Q: The target is a death-on-curing family toxin from an Enterococcus type II toxin-antitoxin system. Its sequence is: MEDKINYFEKDHAIKEHDKIINISGGLHGIKDVGMLESMLEFIQNDLYYPSFLDKLNQLVGRTARFHIFMDGNKRTSIVLGAYFLKINGFTSDVIDYFIVEMENIIVLLVDRALTEEDFYDLLGLIISGAPYPESMQLVLYNAYTTFAENEKVRGEHKG

The starting design, a 63-residue minibinder, is: SRQLELIRRFAEAHELHKSGDYEEFRRAVDEIEEEFGDDIAKFGQAIAAVFRFFARLAEELER

Computed backbone of the complex, before any changes:
């Protein structure tokens, strides 16, 4: 007991996405249902993803980056991550903290201003409730400045 | 949103520091704290860490 991980199915993911779009607007629907099914199945493979953190990282990261849904992929990734925490016994305090922190961090990952390795480390700090060490605070500072530079370059090309 | 506006203000401060406009940079950081100071902690630890680094840079320039 306690080392068995609980999973959810594509129907739940689709329902959560629909709720998000109903509240925030945007396009309903899945761009690639096969990708969603494959991701939800693959994270269950303990050979590739032996820890809960490994599985959570893939769930959140793939949903946010791979455009599984027509819209709301970043918001959906956070909601699905929160649900994964909930069904695996994390407290509401940890889940609420996860949501707040991910709202800031997920855009850096999608922009590639934050590396996948640093995103993984941040996830581990968040779900354990550990404070961010100074080295991670510097990582976040550099990621935000990189994100700002990326936004400026995109504006110059468009404008 | 106030969170998105704060991120844009960070971007502006970063450019001032990068270009060597240190007096303008200090002023930008002070303005961020004055306008958003009560709200920064509400945006979570990631945003607070970024602001803390800007504040440290501004303090170093005072010396």
């Amino acid at each position: 007991m306690e080392d068995k991980i609980n999973y959810f199915e594509k129907d739940h993911a689709i329902k959560e996405h629909d709720k998000i779009i109903n509240i925030s607007g945007g396009l309903h629907g899945i761009k690639d249902v096969g990708m969603l099914e494959s991701m939800l199945e693959f994270i269950q493979n303990d050979l590739y993803y032996p820890s809960f953190l490994d599985k959570l990282n893939q769930l959140v990261g793939r949903t946010a980056r791979f455009h599984i849904f027509m819209d709301g992929n970043k918001r959906t990734s956070i909601v699905l991550g929160a649900y994964f925490l909930k069904i695996n016994g994390f407290t509401s305090d940890v889940i609420d903290y996860f949501i707040v922190e991910m709202e800031n961090i997920i855009v850096l990952l999608v922009d590639r201003a934050l590396t996948e390795e640093d995103f993984y480390d941040l996830l581990g700090l968040i779900i354990s409730g550990a404070p961010y060490p100074e080295s991670m605070q510097l990582v976040l500072y550099n990621a935000y400045t990189t994100f700002a530079e990326n936004e400026k370059v995109r504006g110059e090309h468009k404008g | 949103s106030r969170q998105l506006e704060l991120i844009r203000r960070f971007a502006e401060a970063h450019e001032l520091h990068k270009s060597g406009d240190y007096e303008e940079f200090r002023r930008a950081v002070d303005e961020i704290e004055e306008e958003f100071g009560d709200d920064i902690a509400k945006f979570g630890q990631a945003i607070a860490a970024v602001f803390r680094f800007f504040a440290r840079l501004a303090e170093e320039l005072e010396r």

Which site are we looking at?

A: A mostly helical surface, comprising target residues Y97 to I105 and a second stretch from Y132 to K152. It mixes tyrosines and aliphatic side chains with polar and charged ones. All structures and outcomes here come from computation, not experiment.

Q: Round one changes the binder's V50, in helix 4, to serine. The start has no reliable modelled placement on the target, so the valine has no known partners. Is predicted binding worse or better with V50S?

A: Worse. The placement stays uncertain, so contacts offer no explanation, though serine is less hydrophobic than valine.

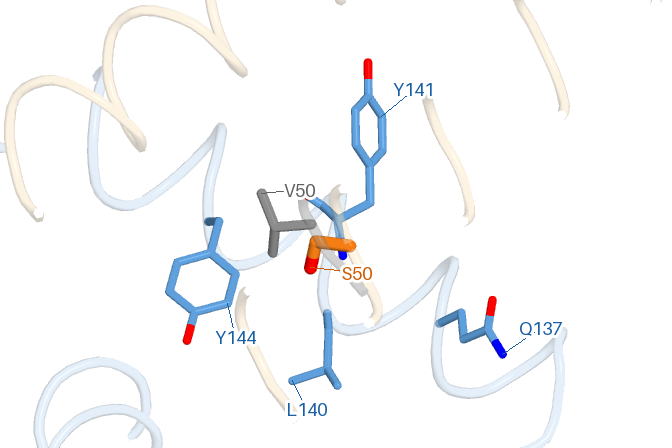
V50S near target Q137, L140, Y141 and Y144, with the old side chain gray, the new one orange and target residues blue. The close-ups each come from a single predicted structure, whose polar contacts are dashed; the text goes by what most predictions agree on, which may be fewer bonds.

Q: F43, in helix 3, likewise has no contacts to go on. Compared with the parent sequence, our best design so far, does F43H improve predicted binding?

A: No, it is on a par. A more polar ring still leaves the binder without a settled position, and we keep the phenylalanine.

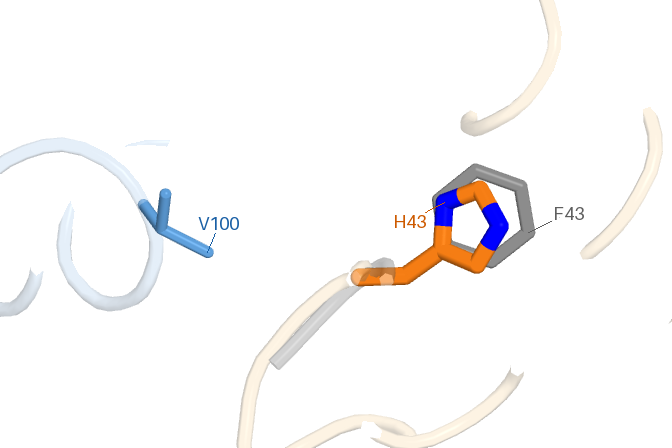
F43H beside target V100.

Q: Q45, in helix 4, has no assigned partners either. If the binder carried Q45P, would its predicted binding get stronger?

A: No, it would weaken. The docking remains unresolved. Proline lacks a backbone NH and restricts the chain, which may be unwelcome here.

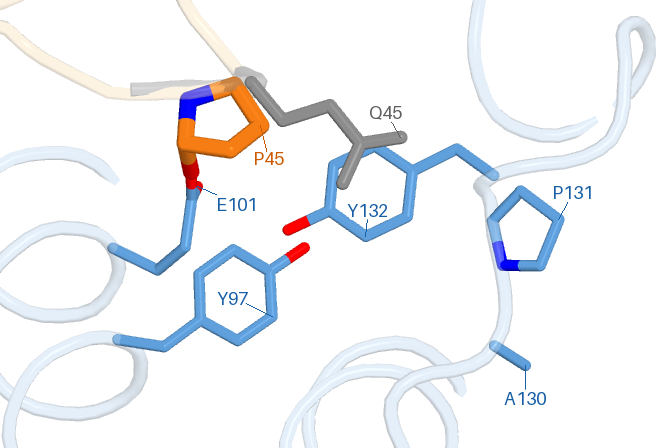
Q45P with target Y97, E101 and Y132.

Q: R8 lies in helix 1, its contacts also unknown. What is the expected outcome of R8S?

A: Likely much improved, and R8S becomes the parent sequence. The binder now has a credible placement, yet S8 makes no consistent contact with the target. The effect seems indirect, perhaps through how the binder's helices settle.

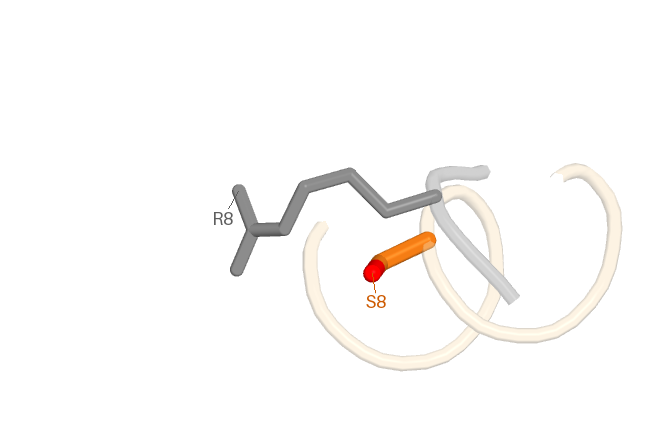
R8S, with no target residue close enough to show.

Q: In this parent, helix 4's A46 rests against target I105 and L140 and makes a backbone hydrogen bond to E101. Does A46L make a better binder in the model?

A: No, a far worse one. The binder loses its defined placement. The alanine's niche probably has no room for leucine.

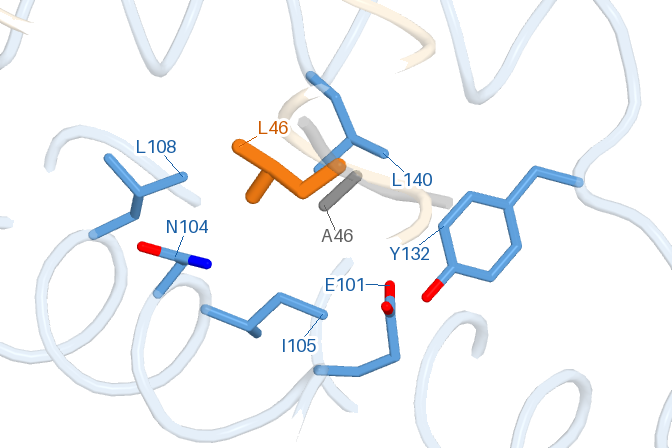
A46L among target E101, N104, I105 and L140.

Q: A46E puts an acid in place of that same alanine, by target I105, L140 and E101. Predicted gain, loss or wash?

A: A large loss, again with no trustworthy docking. Glutamate is also bigger than alanine, and its charge may add trouble beside hydrophobic residues and the target's acidic E101.

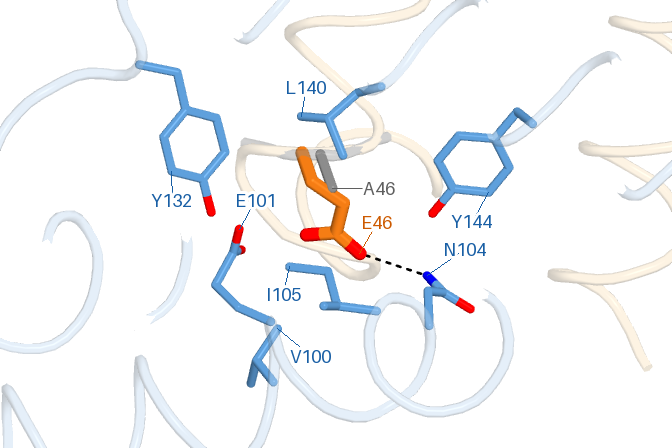
A46E among target E101, I105, L140 and Y144.

Q: Further along helix 4, F53 lies against target Q137, L138 and Y141. Is predicted binding worse or better with F53S?

A: Much worse. Serine retains only Y141, and the binder's Q45 also stops packing against target Y97. A small polar group presumably covers this partly hydrophobic patch poorly.

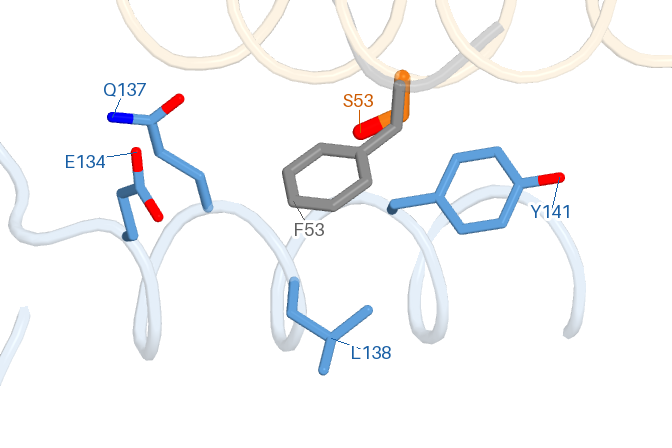
F53S facing target Q137, L138 and Y141.

Q: A11, in helix 1, only grazes target A148. Does A11N improve on the parent's computed binding?

A: No, the two are about level. Asparagine gains a hydrogen bond to target Y144, but that may only repay the cost of shedding water. Alanine stays.

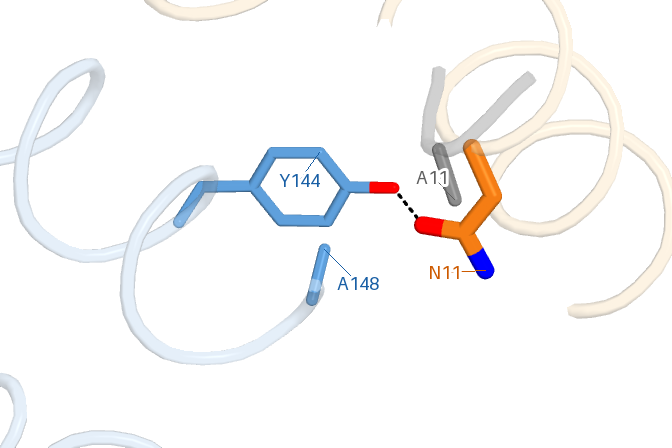
A11N near target Y144 and A148.

Q: Its neighbor F10 has no lasting contact with the target. Would F10W strengthen predicted binding?

A: No, it would weaken it sharply, and the placement becomes unreliable. No direct contact explains this; the larger ring may disturb the binder's own packing.

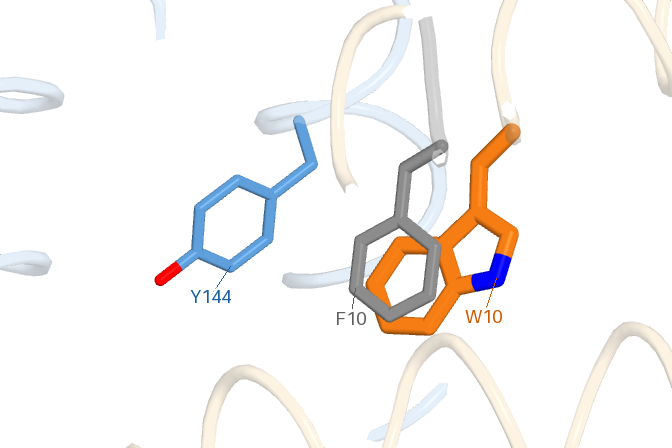
F10W with target Y144.

Q: Back to A46, tucked against target I105 and L140 and bonded to E101. What is expected of A46V?

A: Likely severely impaired, with no dependable placement. Leucine, glutamate and valine all add bulk, which suggests that size is the limit here.

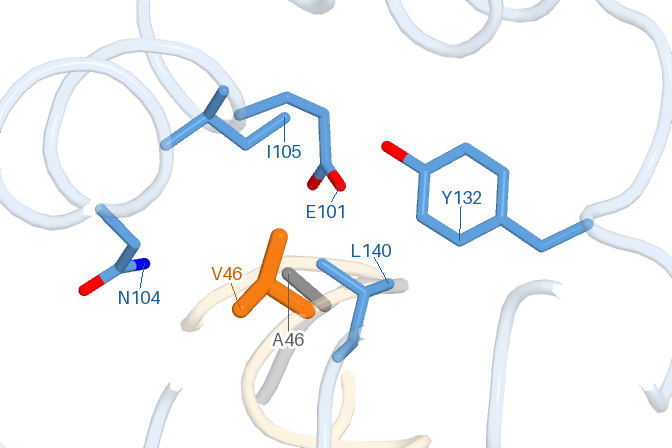
A46V among target E101, I105 and L140.

Q: H14, in helix 1, touches target T145 and E149 and hydrogen-bonds to the latter. Does H14Y make a better binder, as modelled?

A: No, a much worse one. Tyrosine keeps both packing contacts but loses the hydrogen bond. Its hydroxyl sits farther out than histidine's nitrogens, probably in the wrong place for E149.

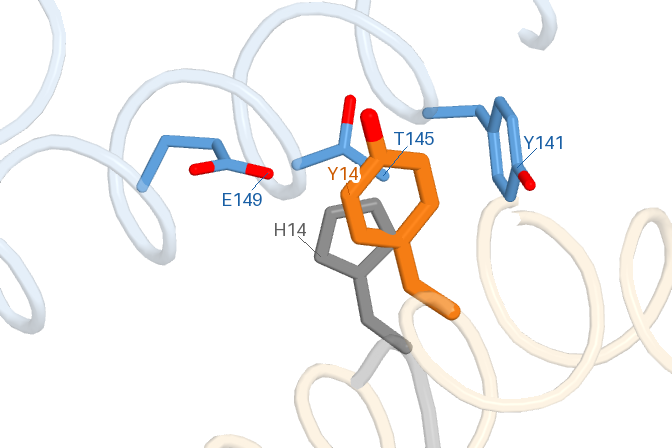
H14Y with target Y141, T145 and E149.

Q: G44, in the loop before helix 4, just brushes target V100 and E101. For G44K, is the prediction gain, loss or wash?

A: A heavy loss, and the binder has no clear position any more. Lysine might seem suited to E101, but this turn may need glycine's small size or backbone freedom.

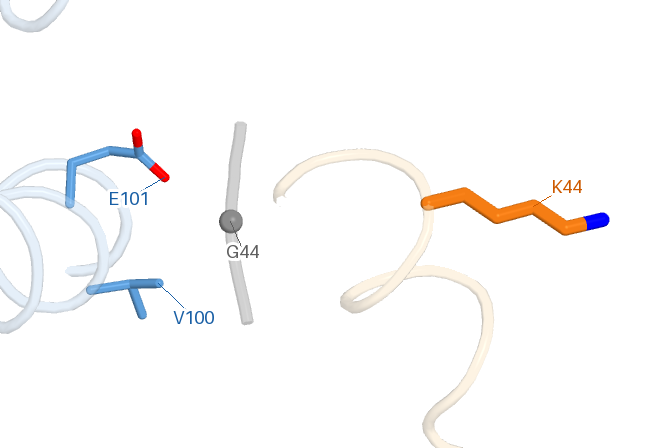
G44K laid onto the parent's pose, beside target V100 and E101.

Q: K18, in helix 1, forms a salt bridge with target E149. Is computed binding worse or better with K18R?

A: Far worse. Arginine keeps the salt bridge, so the contacts don't account for the drop. Positive charge alone is evidently not enough.

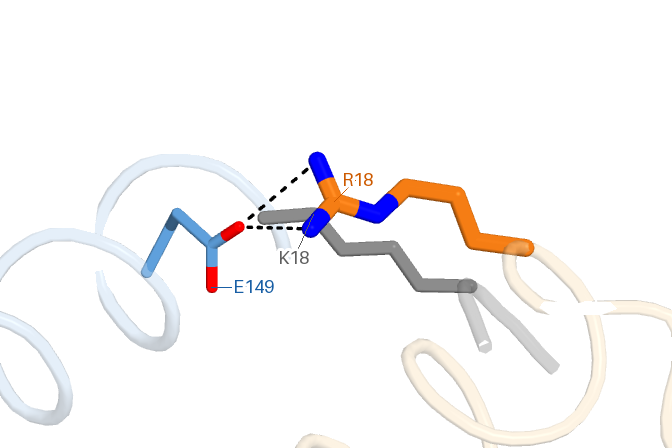
K18R opposite target E149.

Q: K18E reverses the charge of that lysine paired with target E149. Is predicted binding improved over the parent?

A: No, it declines steeply. Glutamate holds no stable target contact and likely repels E149. Given the arginine result, lysine's shape may matter along with its charge.

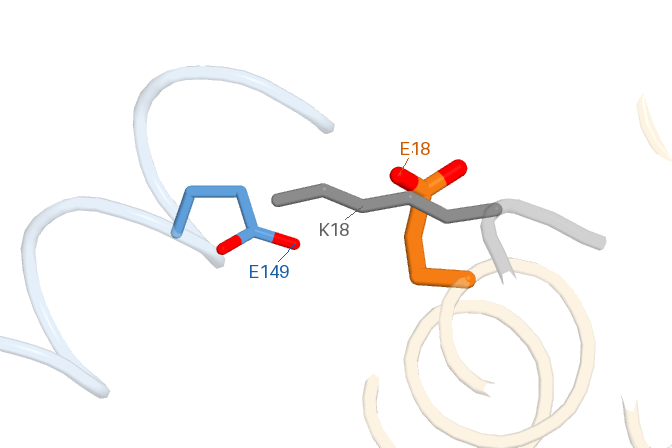
K18E opposite target E149.

Q: R52, in helix 4, hydrogen-bonds to target Q137. With R52N, would modelled binding get stronger?

A: No, it would weaken. Asparagine has no persistent partner, probably because it is too short, and the packing of binder Q45 on target Y97 goes too.

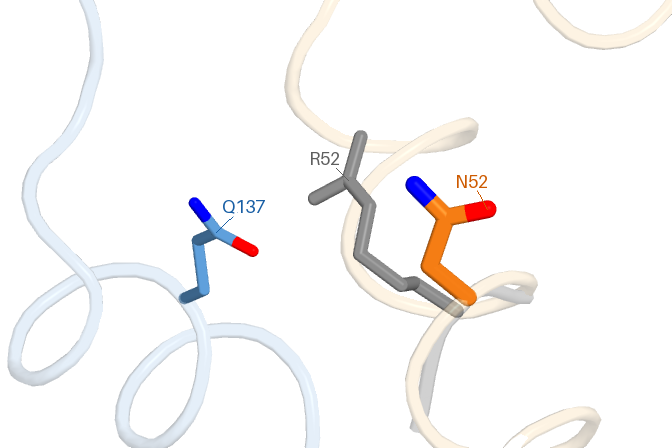
R52N near target Q137.

Q: In the current parent, Q45 lies against target Y97 and Y132, hydrogen-bonds to Y97 and has a backbone hydrogen bond to E101. What is the expected outcome of Q45N?

A: Likely impaired. Both hydrogen bonds and the Y132 contact survive, but the packing against Y97 does not. Since proline also fares worse here, glutamine's long, flexible side chain seems to count.

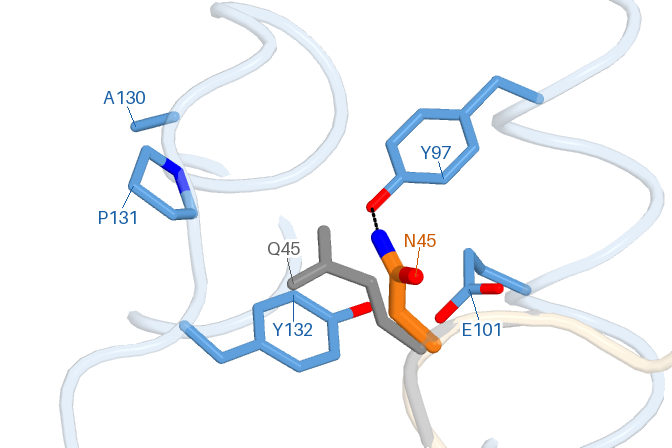
Q45N with target Y97, E101 and Y132.

Q: Back to F53, set against target Q137, L138 and Y141. Does F53V make a better binder in the predictions?

A: Yes, a far better one, and it joins R8S in the parent sequence. Valine keeps all three contacts, whereas serine keeps one. The patch seems to need a hydrophobic group, and a compact one may fit more easily, though the unchanged partners don't explain so large a gain.

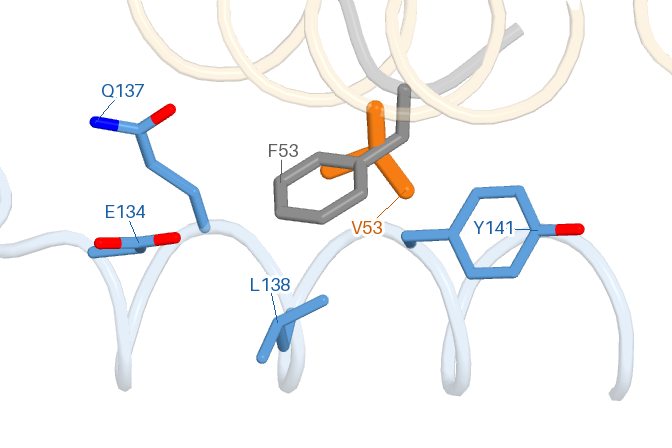
F53V facing target Q137, L138 and Y141.

Q: Which design is best overall?

A: The one carrying R8S and F53V. It is predicted to bind far better than the start, with a confidently modelled interface. Its sequence is: SRQLELISRFAEAHELHKSGDYEEFRRAVDEIEEEFGDDIAKFGQAIAAVFRVFARLAEELER

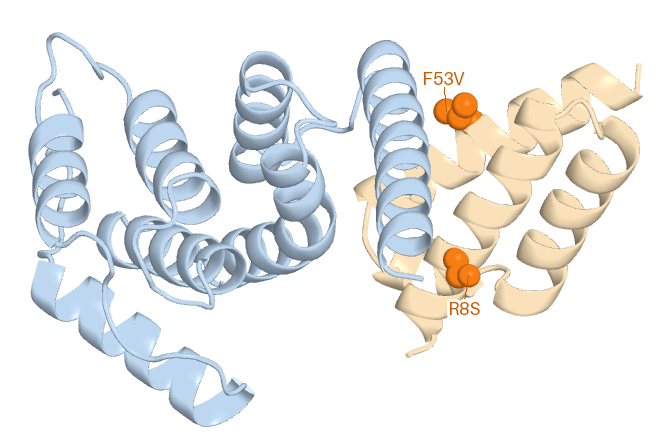
The final complex, with the target pale blue, the binder pale orange and the side chains changed from the start as orange spheres.

Q: What does this target want from a binder?

A: The predictions favor a close-fitting helix 4. At its beginning, they favor glycine at binder position 44, glutamine at 45 against target Y97 and Y132, and alanine at 46 against I105 and L140. Binder positions 45 and 46 also make backbone hydrogen bonds to target E101. Further along, the binder's I47, V50, V53, F54 and L57 form a hydrophobic face over target L138, L140, Y141 and Y144, with valine preferred to phenylalanine at 53.

Polar contacts flank that face. The modelled preference is for binder H14 and K18 at target E149, and for a long R52 reaching Q137. The binder's E15 and R56 form salt bridges with target K152 and E134, and its Q3 hydrogen-bonds to N104, though none of these three is varied. Away from the contacts, serine is favored over arginine at binder position 8.

The predictions argue against bulk at 44 or 46, tryptophan at 10, serine at 50 or 53, proline at 45, and shortening 45 or 52. They also warn against seemingly mild swaps opposite E149, where even arginine for lysine is costly.